The binder covered a stretch of β-sheet and neighbouring loops on a P-II family nitrogen regulator from Methanoregula, a surface where aromatic and aliphatic side chains lay among charged ones.

Target sequence: MKMIWAMIRPESVQPVITELDNAGICGMTRIKGTGFSRDLGVTPGNIQNPEIPKEILMIVVPDAEVAKAVMLIRTAAKSGPKNIAEGGMIDYGNIFVTYVEESFPIRTAGKTGGILKI

Starting minibinder, 74 residues: RREFRLRVRPSEDVLMVRVYDEDGRLVIILFFDKNGEVYIFRPEGEERDFVRELADFVIAAMKNRVERQFRRRR

The binder's fourth strand paired, backbone to backbone, with the target segment from Lys32 to Leu40. Its other strands reached target residues including Trp5 and Phe96, while its helix lay over target Phe36, Arg38 and Leu40. All structures and binding outcomes here were computational estimates, and none was measured. Each candidate was made from, and compared with, the best design so far, called the reference.

L6Y+I40L lowered predicted affinity. In the first strand, Tyr6 left target Ile106 for Gly113 and Gly114. In the fourth, binder Leu40 kept the backbone hydrogen bond to target Phe36 but no longer reached Ser37 or Arg38. Neither change could be blamed alone, and the starting design remained the reference.

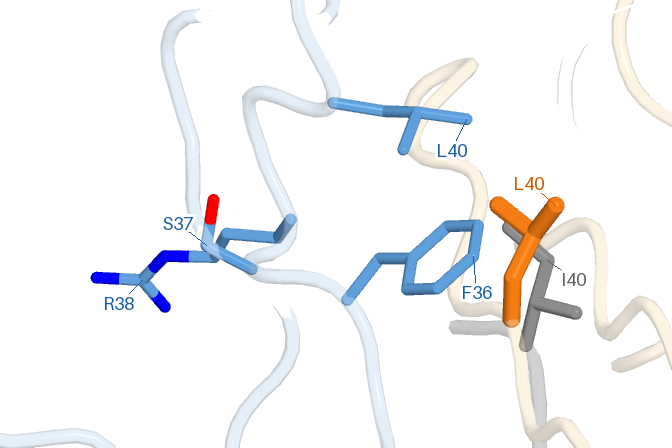
I40L, with the old side chain gray, the new one orange, and target Phe36, Ser37, Arg38 and Leu40 blue. Dashes in these pictures mark polar contacts in a single prediction; the text follows the consensus of the predictions, so the two can differ.

With V38E, predicted binding was weaker. Binder Val38 had rested against target Arg38 and Leu40 and hydrogen-bonded to the Arg38 backbone. Glutamate only grazed that strand, and binder Phe32 and Gly36 also lost target Leu40. Despite the nearby arginine, this spot probably needed a nonpolar side chain to hold the strands together.

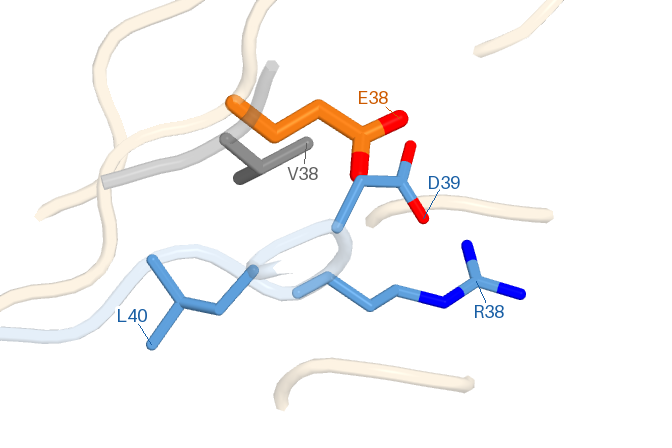
V38E beside target Arg38, Asp39 and Leu40.

Predicted affinity rose with I40V+R52H, which became the reference. Binder Val40 retained target Phe36 while giving up Ser37 and Arg38. On the helix, Arg52 had formed a salt bridge with target Glu51 but sat near the like-charged target Arg38; histidine hydrogen-bonded to both and stayed against Phe36. Relief of that repulsion may have helped, although the changes were not tested separately.

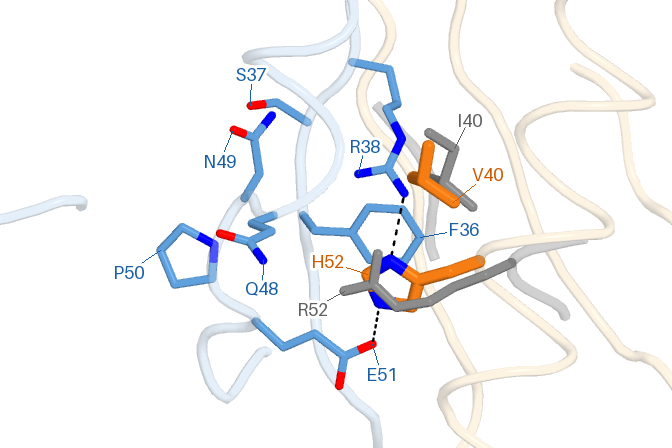
I40V+R52H with target Phe36, Arg38, Asn49 and Glu51.

Y39N+F41L weakened predicted binding. Both changes removed rings from the fourth strand. Binder Asn39 kept target Phe96 but lost Asn94, and Leu41 still met target Met7, Ile31 and Ile56 but not Lys32, Thr34 or Glu55. The smaller side chains probably filled this surface less completely.

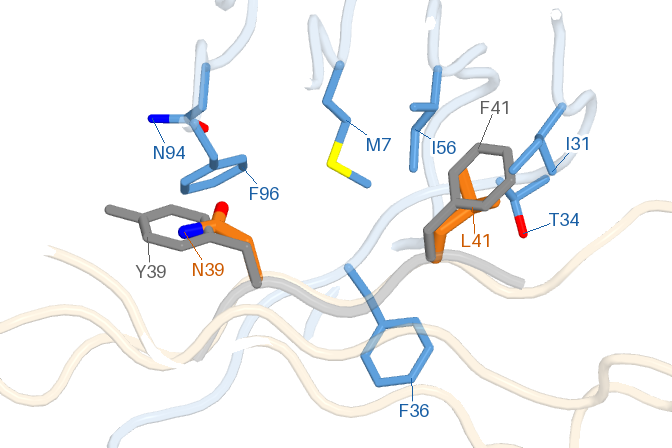
Y39N+F41L among target Met7, Ile31, Thr34, Ile56, Asn94 and Phe96.

R7V gave stronger predicted binding and was carried forward. Neither arginine nor valine at this first-strand position made lasting contact with the target. Elsewhere, binder Met16 gained target Thr98 and binder Arg18 gained Trp5, while binder Val14 lost Phe96. Valine's preference for strands may have steadied the binder's sheet, but the contacts offered no direct explanation.

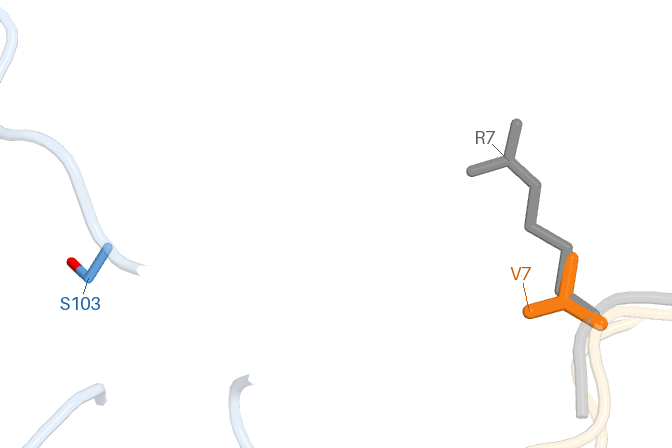
R7V near target Ser103.

Predicted affinity fell sharply with V40T+I59D. Binder Thr40 preserved valine's contacts with target Phe36. On the helix, Asp59 traded isoleucine's packing against target Arg38 and Leu40 for a salt bridge to Arg38, and the fourth strand lost its backbone bonds to both residues. The added polarity seemed to loosen this end of the interface, though either change could have been responsible.

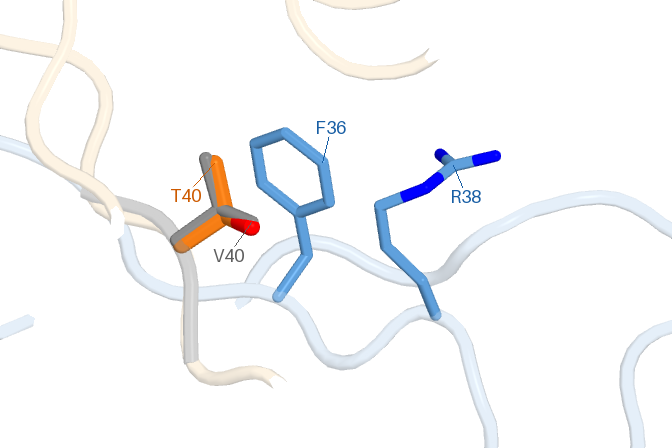
V40T beside target Phe36 and Arg38, with the old binder superimposed on the new pose.

For F31M, predicted binding was weaker. In the third strand, Phe31 had touched target Trp5 and Phe96; methionine kept Phe96 but exchanged Trp5 for Met7. A flat, rigid ring probably suited those aromatic neighbours better than a flexible chain, even a hydrophobic one.

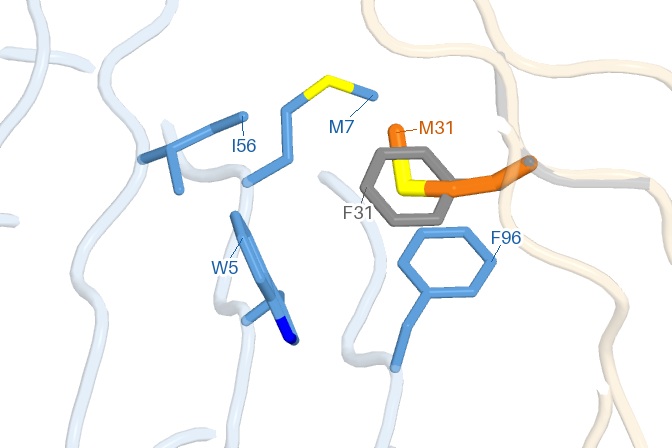
F31M among target Trp5, Met7, Ile56 and Phe96.

M16P+N64P reduced predicted affinity. Binder Pro16 still reached target Trp5 and Thr98, and position 64 had no stable target contact before or after. Proline lacks a backbone amide hydrogen, so it may have strained the second strand, the helix or both. In keeping with that, the helix's Ala55 lost target Phe36.

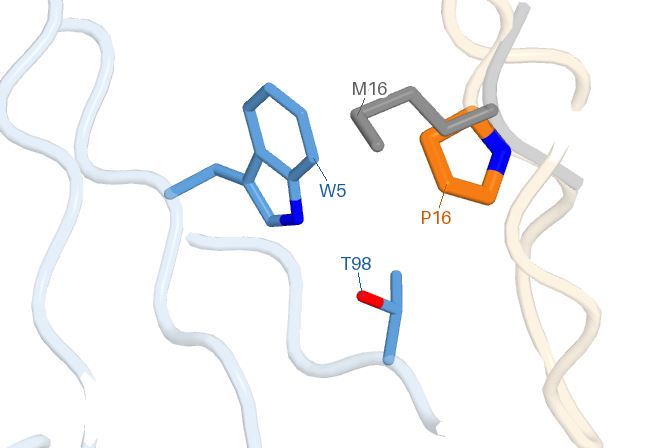
M16P with target Trp5 and Thr98, the old binder overlaid on the new pose.

S11A+F57A raised predicted affinity and became the reference. In a binder loop, Ala11 stayed against target Thr98 and Tyr99 without serine's hydrogen bond to the Tyr99 backbone, suggesting that bond was dispensable. Helix position 57 had no persistent target partner in either form. Binder Val14 regained target Phe96 and Tyr39 gained target Met7, so the sheet may have settled more closely, though neither change could be credited alone.

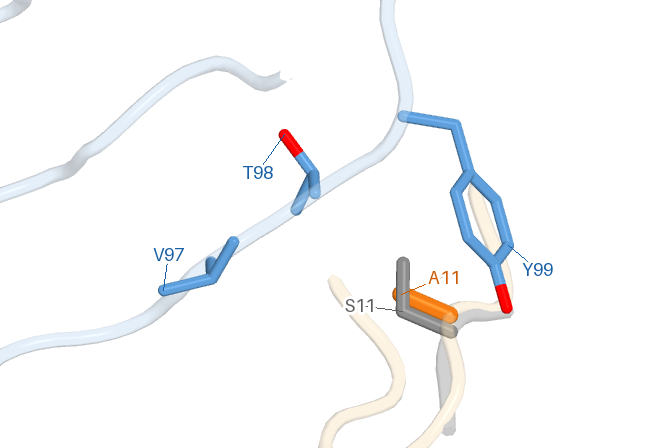
S11A beside target Val97, Thr98 and Tyr99.

V8I+D13N left predicted affinity about the same and was not kept. Neither first-strand position 8 nor loop position 13 engaged the target steadily, before or after, which probably explained why the extra bulk and lost charge mattered little.

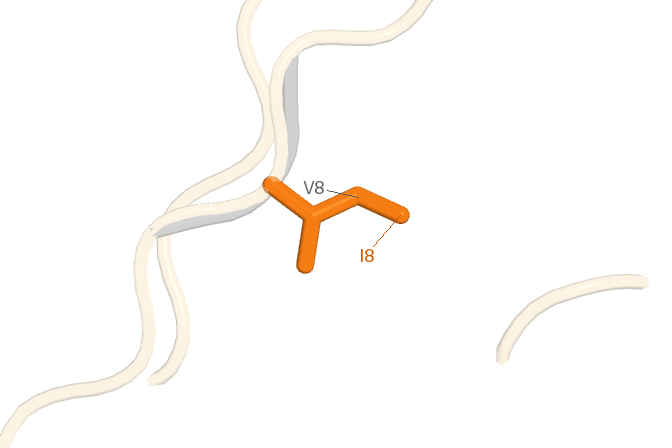
V8I, with no target residue near enough to draw.

With R1M+E47P, predicted binding was essentially unchanged, and the reference stood. Both changes removed charges from binder loops that had no lasting target contact. A loop presumably accommodated proline more easily than a strand or helix did.

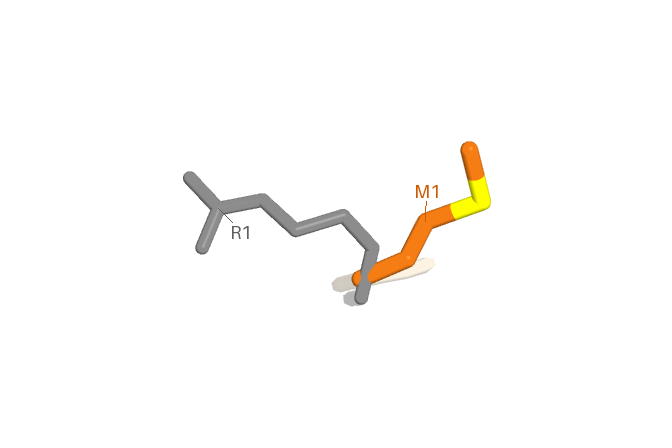
R1M, with no target residue within drawing range.

Predicted binding was much weaker with F32T+P43E. In the third strand, Thr32 lost the contact phenylalanine had made with target Leu40. In the fourth, Glu43 leaned on target Ile31, which proline had only brushed. Losing hydrophobic cover and setting a charge beside isoleucine were both plausible costs, and this candidate did not separate them.

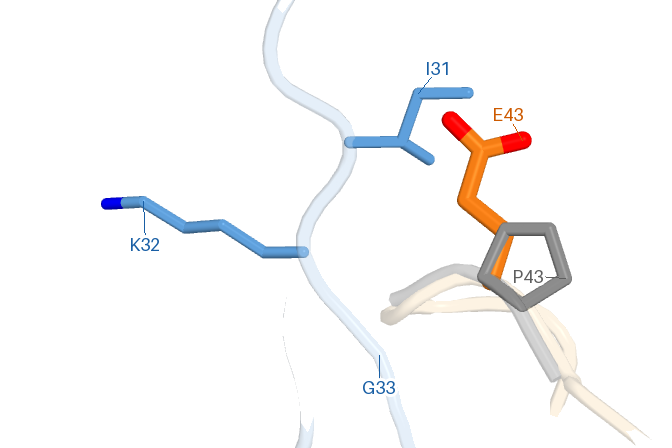
P43E alongside target Ile31, Lys32 and Gly33.

A11L+F41Y caused a large fall in predicted affinity. Binder Leu11 lost target Thr98 and Tyr99. Tyr41 hydrogen-bonded to target Asp91 and kept Met7 and Lys54, but left much of phenylalanine's site, including Ile31 and Ile56. The hydroxyl may have drawn the ring out of its nonpolar seat, or leucine may have been too bulky for the loop.

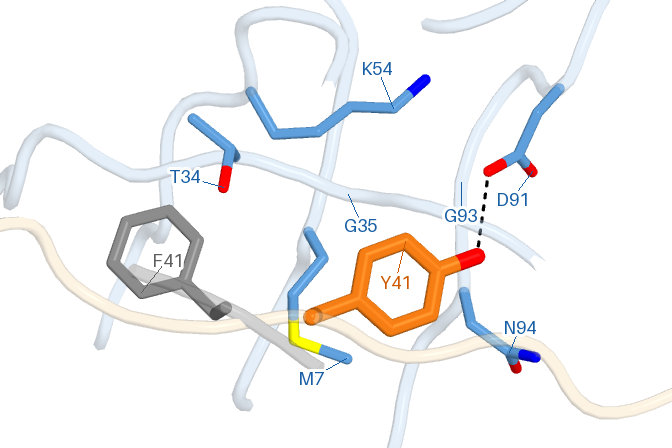
F41Y with target Met7, Gly35, Lys54, Asp91 and Asn94.

Predicted affinity dropped steeply with V38T+Y39E. Binder Thr38, shaped like valine but polar, kept target Arg38 and lost Leu40. Binder Glu39 gave up tyrosine's contacts with target Met7, Asn94 and Phe96 and merely skimmed Phe36 and Ser37. Together the changes probably stripped too much hydrophobic surface from the pairing strand.

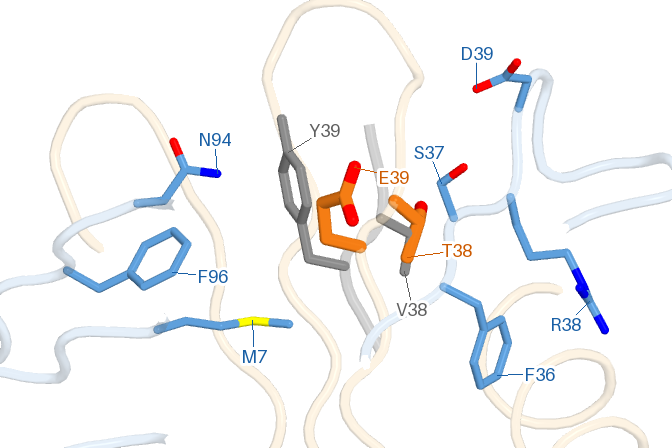
V38T+Y39E with target Met7, Phe36, Ser37, Arg38, Asn94 and Phe96.

E37K+H52V made little difference to predicted binding and was not adopted. In the fourth strand, Lys37 replaced a like-charge approach to target Asp39 with a salt bridge. On the helix, Val52 kept target Phe36 but lost histidine's hydrogen bonds to Arg38 and Glu51. A gain and a loss may have cancelled, or both may have been small.

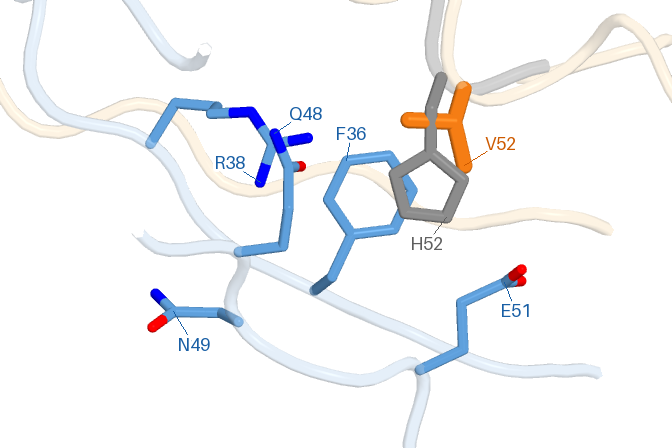
H52V near target Phe36, Arg38 and Glu51.

E12Q+V14S gave weaker predicted binding. In the loop after the first strand, Gln12 lost the backbone hydrogen bond that Glu12 had made to target Tyr99, and binder Ala11 also slipped off that tyrosine. Binder Ser14 still touched target Phe96, but a small polar group was probably a poorer partner for the ring. Either change could have shifted the loop.

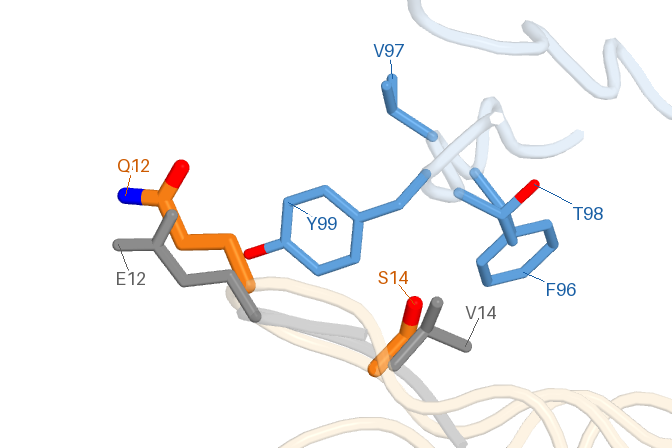
E12Q+V14S beside target Phe96, Val97, Thr98 and Tyr99.

With F31D+Y39D, predicted binding was far weaker. Binder Asp31 kept target Phe96 but lost Trp5 and Ile56. Binder Asp39 hydrogen-bonded to target Ser37 and Asn94 in place of tyrosine's packing against Met7, Asn94 and Phe96. The new bonds apparently could not repay the cost of replacing rings with carboxylates on a largely hydrophobic patch.

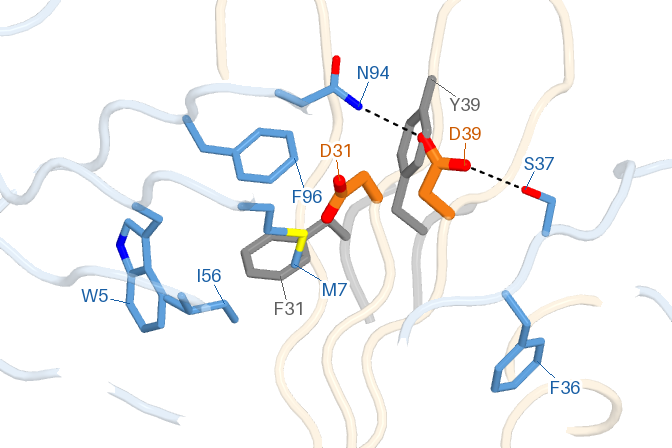
F31D+Y39D among target Trp5, Met7, Ser37, Ile56, Asn94 and Phe96.

The best design carried R7V+S11A+I40V+R52H+F57A. Its predicted binding was far stronger than that of the starting design, and its interface was modelled with confidence.

Final sequence: RREFRLVVRPAEDVLMVRVYDEDGRLVIILFFDKNGEVYVFRPEGEERDFVHELADAVIAAMKNRVERQFRRRR

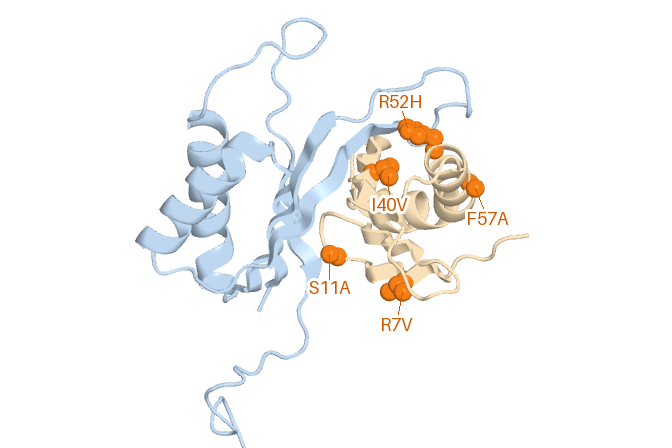
The final complex, with the target pale blue, the binder pale orange and side chains that differ from the start as orange spheres.

The predictions favored a binder strand paired with the target's Lys32 to Leu40 segment through the backbones of binder positions 36, 38, 40, 42 and 44. Beside that pairing they favored rings: binder Phe41 against target Met7, Ile31 and Ile56, binder Phe31 against Trp5, Ile56 and Phe96, and binder Tyr39 against Met7, Asn94 and Phe96. Target Leu40 was best covered by nonpolar side chains at binder positions 32, 38 and 59. Of these preferences, only Phe31 and Val38 were isolated by single changes.

Around that core, the best model placed binder Val40 and His52 on target Phe36, with the histidine also bonding to target Arg38 and Glu51, a small Ala11 beside target Tyr99, and a nonpolar Val14 on target Phe96. Valine was also preferred to arginine at binder position 7, outside the interface. The predictions disfavored candidates that shrank the central rings, added a hydroxyl at position 41, put prolines into the second strand and helix, or brought acidic side chains onto the hydrophobic patches, even where a new hydrogen bond or salt bridge formed.